Side-chain substitutions in a nanobody modelled against ribosomal protein L16

The starting design was a 120-residue nanobody (VHH), placed against a helix and a neighbouring strand of 50S ribosomal protein L16 from Planctomycetota. Its structures were computed, and every effect on binding described here came from calculation rather than measurement.

Target sequence: MSLALGNADLKQAGQSELARTLHFGLQSVDAGHVSATTIEACRIAANQYIRGTGAKLYIRIFPDKPVTARPLETRMGKGKGEPDHWVAVVKPGTVLFEIQGGTKDAAVDCFNRVSHKLPVKVRLVERRPGS

Starting nanobody: QVQLQESGGGLVQAGGSLRLSCAASGSPYVLFRMGWYRQAPGKEREQVAGIISSRRTNYADSVKGRFTISRDNDTVYLQMNSLKPEDTAVYYCAADSNPNSRDLDDFDYWGQGTQVTVSS

Predicted starting complex, target first:
């Protein structure tokens, strides 16, 4: 799992400046599995939208559950073999991705696109700085 | 509780203009889609315009070039120019916090509607 904020970012920004940075999270409302390939596709797509805005993407889920799958072919295997792929298990309320910095328009566009790749329903939350 | 408040409707002569406004309040989530729908008597409700961001807008064919949707955070506007009698309808504001707009017919939140009447 990627750390949401790096130590260098905290030291450079200072605590009060960091608290004023826009922060958005993409939160699941469903339970489900998100494959490692889906996470990578989301990462690539998200970075295309936030490139050049100064925003930073954080991935809050990790595909630590192995899954065996049966490909479409003439030969059929049975039982547990080696893992075909890996998934992250998400529950309602799990934050999948976060964006810190940049603009609200960029975050909205980014997460609109990312949501189309996800197999679970999601909502965007805006984290407000301390009062 | 999320509330949508429309304003700006009324009676106008054909060829005239009106500007509708709709303010959303009380949402625990960022509103992704906002839009305007209309329903004339005896007809089905139809989408007039939608907006996700300043760069992502859509319009019904019947209003392209005459109506402009715009947005400022949780307030959405509809500038209606060159109005025609067939634009007469109740106009509804709608908003949605679901970022996956591809398969959604239902919006989460609807306003009460505002009457627009265009006289010939």
């Amino acid at each position: 799992m990627s750390l949401a904020l790096g130590n260098a970012d905290l030291k450079q920004a200072g605590q009060s400046e960091l608290a004023r940075t826009l922060h958005f999270g993409l939160q699941s409302v469903d339970a489900g599995h998100v494959s490692a390939t889906t996470i990578e596709a989301c990462r690539i797509a998200a970075n295309q939208y936030i490139r050049g805005t100064g925003a930073k993407l954080y991935i809050r889920i990790f595909p630590d559950k192995p899954v065996t799958a049966r490909p479409l072919e003439t030969r059929m295997g049975k039982g547990k073999g080696e893992p075909d792929h890996w998934v992250a298990v998400v529950k309602p309320g799990t934050v999948l991705f976060e964006i810190q910095g940049g603009t609200k328009d960029a975050a909205v566009d980014c997460f609109n696109r990312v949501s189309h790749k996800l197999p679970v329903k999601v909502r965007l939350v805006e984290r407000r700085p301390g009062s | 509780q999320v509330q949508l408040q429309e304003s700006g409707g009324g009676l106008v002569q054909a060829g005239g203009s009106l500007r509708l406004s709709c303010a959303a309040s009380g949402s625990p989530y960022v509103l992704f889609r906002m839009g305007w729908y209309r329903q004339a008597p005896g007809k089905e409700r139809e989408q007039v315009a939608g907006i996700i961001s300043s760069r992502r807008t859509n319009y019904a064919d019947s209003v392209k070039g005459r109506f402009t949707i715009s947005r400022d955070n949780d307030t959405v506007y509809l500038q209606m120019n060159s109005l025609k009698p067939e634009d007469t309808a109740v106009y509804y504001c709608a908003a949605d916090s679901n970022p996956n707009s591809r398969d959604l017919d239902d919006f989460d939140y609807w306003g009460q509607g505002t009457q627009v009447t265009v006289s010939s």

Nanobody residues are numbered sequentially, not by an antibody scheme. CDR1 lay along the strand, with Y29 against target R123 and V125 and a backbone hydrogen bond from V30 to target L124. CDR2 faced the helix, where S53 and R55 engaged target D109 and R56 engaged target N112. In CDR3, P99 sat between helix and strand, and N100 rested on target S115 and H116.

Round 1. The nanobody substitutions V30F in CDR1 and D108Y in CDR3 ranked worse than the starting design, which remained the working design. V30 had fitted against target F24 and L124 to E126, whereas D108 had no stable partner. A phenyl ring may have been too large for the valine's place, but the variant could not be positioned reliably, leaving the cause uncertain.

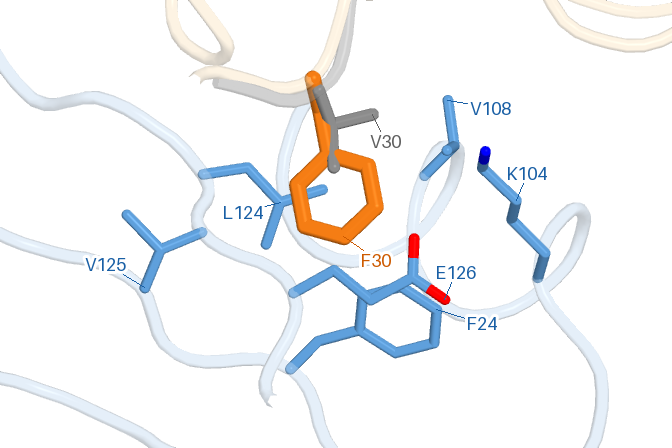
V30F laid onto the earlier pose near target F24, L124, V125 and E126, with the old side chain gray, the new one orange and target residues blue. Throughout, dashed lines are the polar contacts of just the one model drawn; a bond that most other predictions lack is treated as absent in the text.

Round 2. With V30I and P99V, the nanobody outperformed the starting design in silico, and both were carried forward. I30 still covered target L124 to E126, though without the F24 contact or the backbone bond. V99 kept the proline's contacts, reached hydrophobic target L26, F111 and L124, and formed a backbone hydrogen bond with target V122. Unlike proline, valine has a backbone NH to donate, which may have helped, although neither substitution was tested alone. The nanobody's N100 now also bonded to the target backbone.

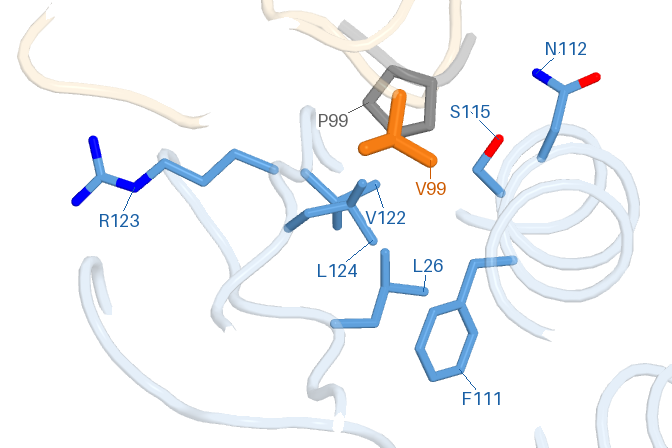
P99V among target L26, F111, S115, V122, R123 and L124.

Round 3. S54N in CDR2, combined with N100L in CDR3, was expected to give a much weaker binder than the working design. S54 had hydrogen-bonded to target D105, and N100 to the backbone of target S115, V120 and V122. Leucine resembles asparagine in size but its side chain cannot make such bonds, a plausible cause even though no dependable pose emerged.

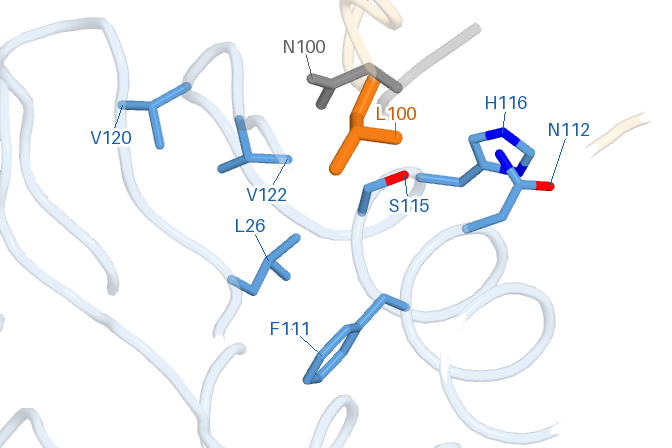
N100L laid onto the earlier pose near target S115, H116, V120 and V122.

Round 4. The combination of Y29R, S53G and S97R ranked far worse, and its placement was unresolved. The nanobody's Y29 had lain against target R123, and S97 had grazed the same residue, so the new arginines may have met charge repulsion. Glycine also removed the side chain through which S53 had met target D105 and D109.

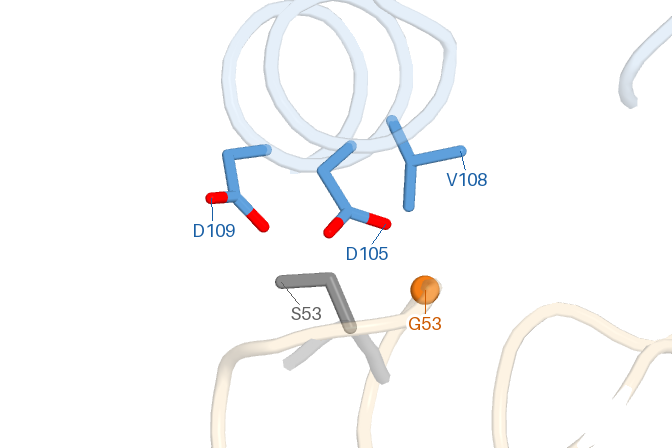
S53G laid onto the earlier pose beside target D105, V108 and D109.

Round 5. S53R, N98E and N100M together underperformed in silico. The nanobody adopted a different pose: R53 formed a salt bridge with target E126 in place of the serine's helix contacts, and E98 lay on target R123 instead of K121. M100 rested on target L124, without the asparagine's hydrogen bonds. The new charge pair apparently did not compensate for the arrangement it replaced.

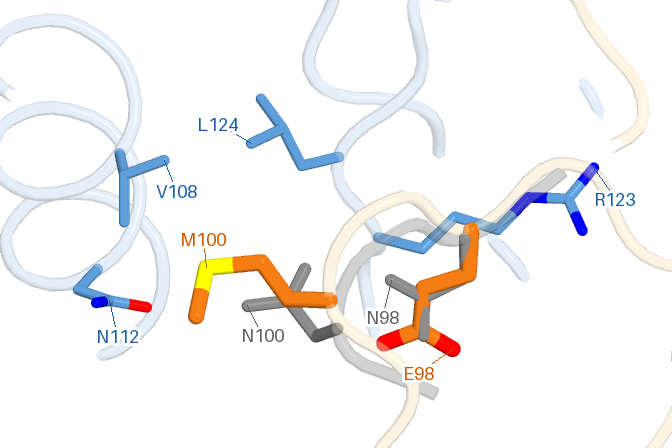
N100M and N98E with target V108, N112, R123 and L124, the old binder laid onto the new pose.

Round 6. A variant carrying N98R and S101Y in CDR3 was expected to be a weaker binder. R98 left target K121 and only skimmed V122 and R123, perhaps because a positive side chain suited this basic stretch poorly. Y101 took up the contact with target K121 but lacked the backbone hydrogen bond that S101 had made to target N112.

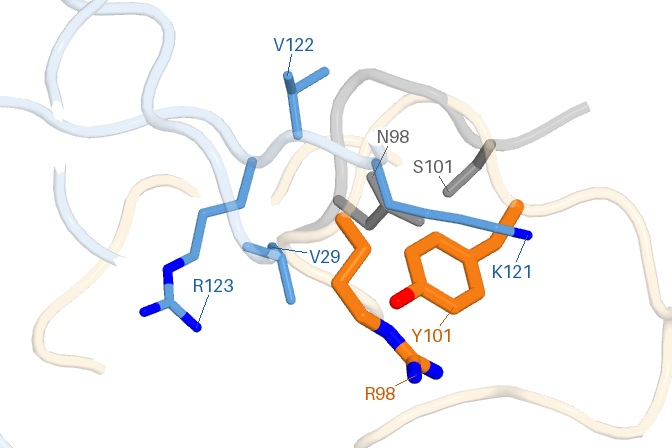
S101Y and N98R near target V29, K121, V122 and R123, the old binder laid onto the new pose.

Round 7. I30H, N100V and S101L ranked far worse as a set. No trustworthy pose was obtained, so the explanation rested on what had been replaced. Histidine put a polar ring where I30 had covered target L124 to E126, and valine removed the amide that bonded to the target backbone. The part played by L101, where serine had bonded to target N112, could not be separated.

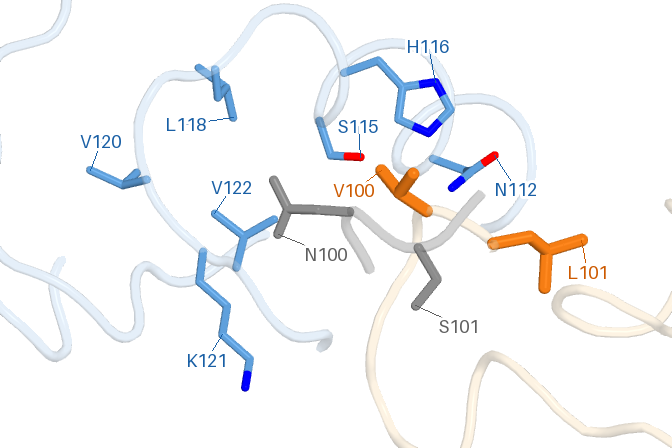
N100V and S101L laid onto the earlier pose near target N112, S115, H116, V120 and V122.

Round 8. The CDR3 substitutions S97A, N98T and S101G underperformed the working design in silico. A97 remained marginal to the interface, and T98 preserved the contact with target K121. G101, however, only brushed target H116, and both it and the nanobody's R56 lost their bonds to target N112. These losses, or the flexibility of glycine, may have outweighed new bonds elsewhere.

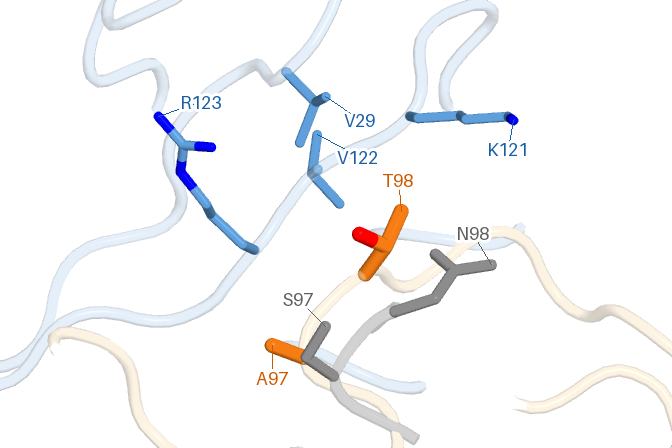
N98T and S97A beside target V29, K121, V122 and R123.

Round 9. S53V alone was expected to make a stronger binder, and it entered the working design. The serine had touched target D105 and hydrogen-bonded to D109; the valine instead settled against target V108. Neighbouring S54 now lay on target D105 and V108 and bonded to D109, while R55 lost its salt bridge to D109 and R56 its bond to N112. Matching a small hydrophobic side chain to the helix's valine appeared to be worth more than the polar contacts surrendered.

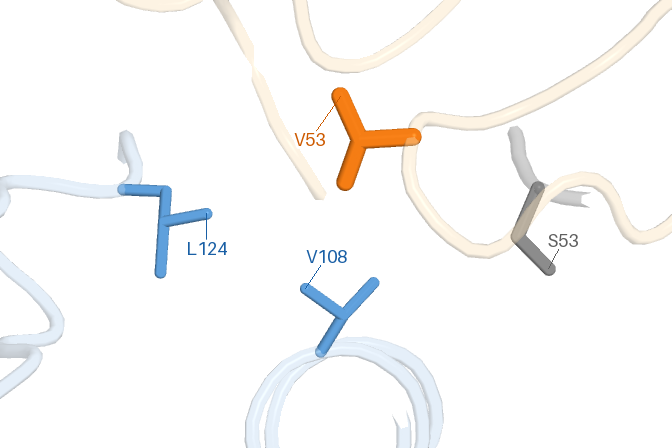
S53V with target V108 and L124, the old binder laid onto the new pose.

Round 10. F32Y, N98I and D108E ranked better together, and all three were retained. The nanobody's I98 lay firmly against target K121, which the asparagine by then only grazed, and it plausibly suited the lysine's hydrocarbon stem. Y32 touched target V108, N112 and L124 more lightly than phenylalanine had, and position 108 stayed clear of the target. Some polar contacts also disappeared, including that of S54 with target D109, so the contacts explained the gain only in part.

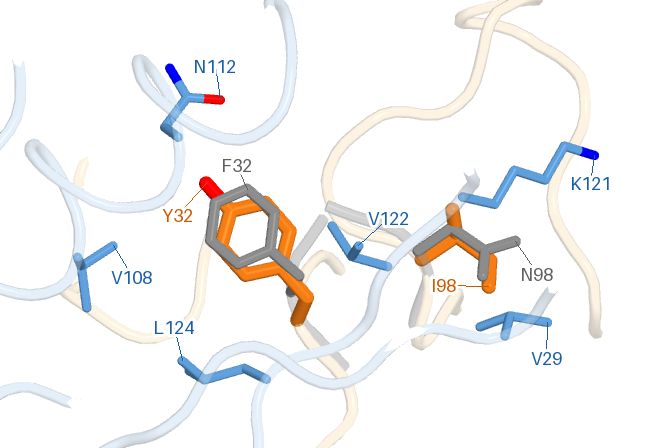
F32Y and N98I near target V108, N112, K121, V122 and L124.

Round 11. Introducing I30K and N100Y made the nanobody underperform by a wide margin in silico. K30 kept no lasting hold on target L124 to E126. Y100 lay against target S115 and H116 but made none of the asparagine's bonds to the backbone. Both losses probably mattered, and a new salt bridge from the nanobody's D106 to target K121 did not rescue the variant.

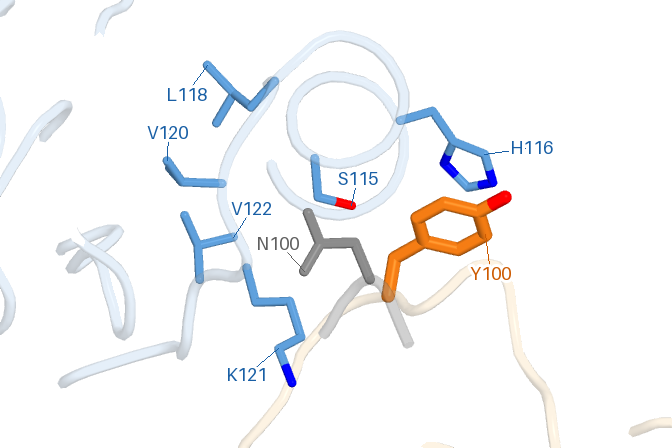
N100Y near target S115, H116, V120, K121 and V122.

Round 12. D96S in CDR3 ranked about the same as the working design and was not adopted. Neither aspartate nor serine made a persistent contact with the target. The salt bridge from the nanobody's D106 to target K121 appeared again, with no evident benefit.

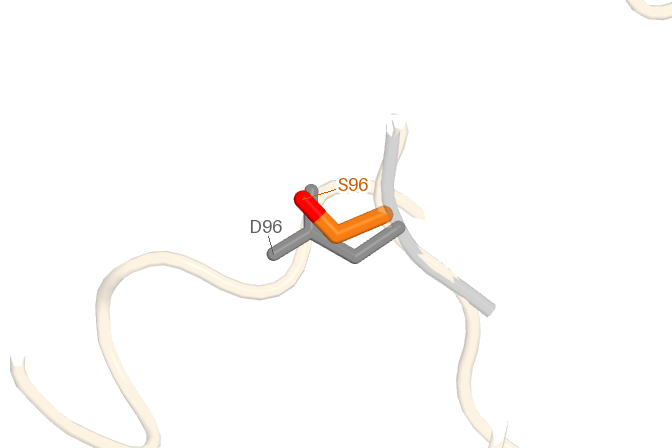
D96S, with no target residue close enough to be drawn.

Round 13. The single substitution N100W was expected to yield a far weaker binder. Tryptophan rested on target S115 and H116 and hydrogen-bonded to the latter, but the bonds to the backbone of S115, V120 and V122 were gone. Because nothing else was substituted, this was the clearest evidence that the site favoured a compact amide over a large aromatic surface.

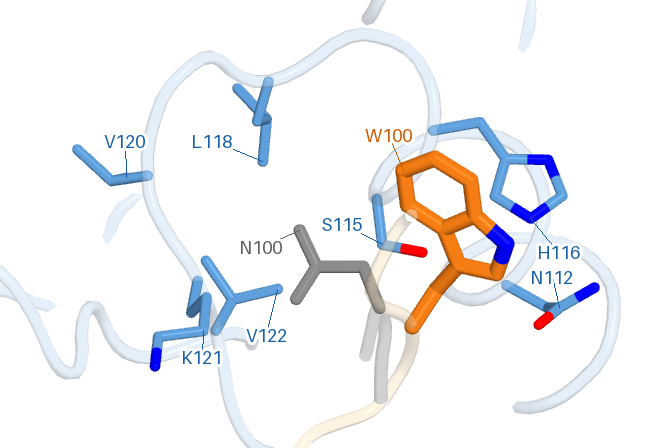
N100W near target S115, H116, V120, K121 and V122.

Round 14. I30Q and Y32V, both in CDR1, ranked far worse. Q30 held target L124 but not V125 or E126, and the smaller V32 retained only a faint contact with target L124. Reduced coverage of the strand was a likely cause, even though the nanobody's V99 regained contact with target L26 and F111.

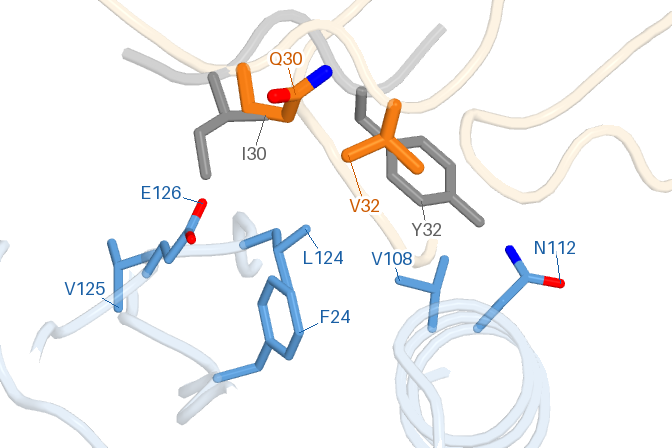
I30Q and Y32V near target V108, N112, L124, V125 and E126.

Round 15. Y29W paired with R102E underperformed in silico. Tryptophan lay on target R123 as tyrosine had, while in CDR3 the glutamate lost the arginine's glancing contact with target P119. Such small contact changes did not account for the result.

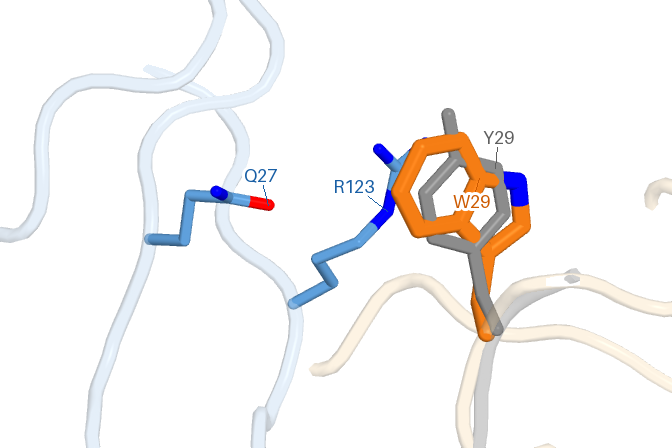
Y29W beside target Q27 and R123.

Round 16. With S54N and N100D, the nanobody was expected to be a weaker binder. N54 drew away from target V108 and scarcely reached D105, and D100 merely skimmed target H116. Aspartate has nearly the shape of asparagine but lacks its NH2 group, suggesting that donating hydrogen bonds to backbone carbonyls mattered here. The changes at position 54 could also have contributed.

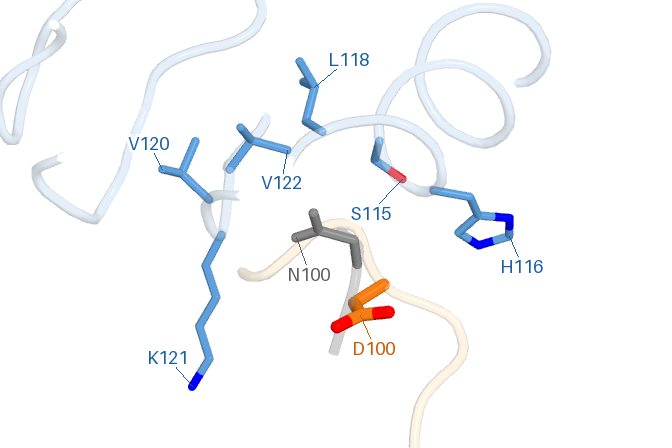
N100D near target S115, H116, V120, K121 and V122.

Round 17. Y29I, V53Y and R102G ranked far worse in combination. Y53 extended beyond target V108 to K104 and hydrogen-bonded to D105, but I29 had only slight contact with target R123, and G102 lost touch with target P119. The nanobody's I30 also left target V125, and S54 left target V108. The bulky tyrosine may have displaced its neighbours, or the loss of the ring on R123 may have dominated.

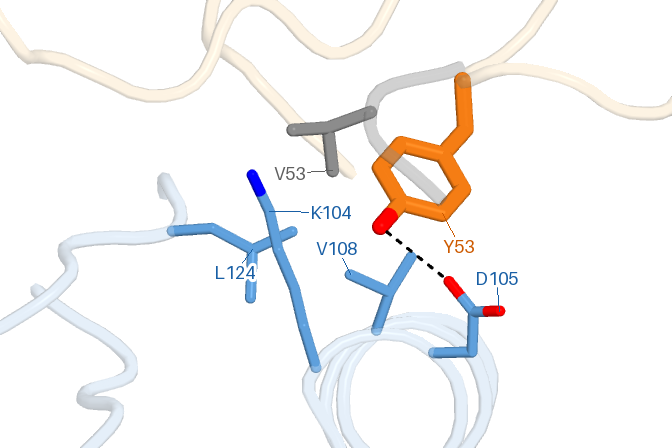
V53Y against target K104, D105, V108 and L124.

The best design overall was the working design from round 10, carrying V30I, F32Y, S53V, N98I, P99V and D108E. It ranked far better than the starting design, and its interface was predicted with confidence.

Final nanobody: QVQLQESGGGLVQAGGSLRLSCAASGSPYILYRMGWYRQAPGKEREQVAGIIVSRRTNYADSVKGRFTISRDNDTVYLQMNSLKPEDTAVYYCAADSIVNSRDLDDFEYWGQGTQVTVSS

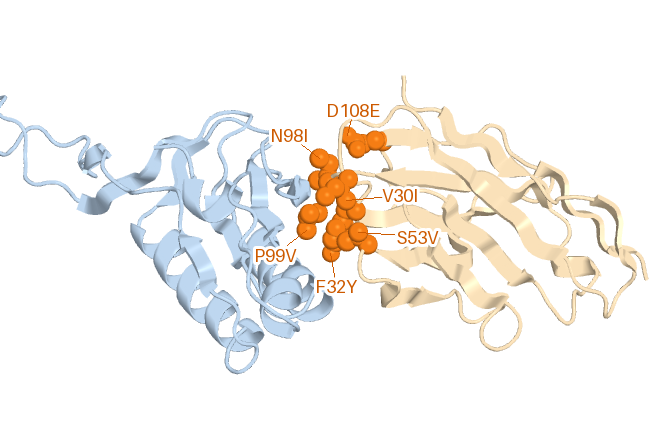
The final complex, with the target pale blue, the nanobody pale orange and the side chains that differ from the start shown as orange spheres.

The predictions favoured a nanobody that covered the target's strand with moderately sized hydrophobic side chains: I30 on target L124 to E126, I98 on target K121, and V99 on target S115, V122 and R123, with a backbone bond to V122. The aromatic Y29 covered target R123. On the helix, they favoured a small hydrophobic residue at nanobody position 53 against target V108, accompanied by S54 on target D105 and V108 and a salt bridge from R56 to target D109. The clearest polar preference was for N100, bonded to the backbone of target S115, V120 and V122; every variant that replaced it ranked worse.

The predictions argued against aromatic, polar or charged residues at nanobody position 30, long or bulky ones at 53, and added arginines near target K121 and R123, although all of these were tried only alongside other substitutions.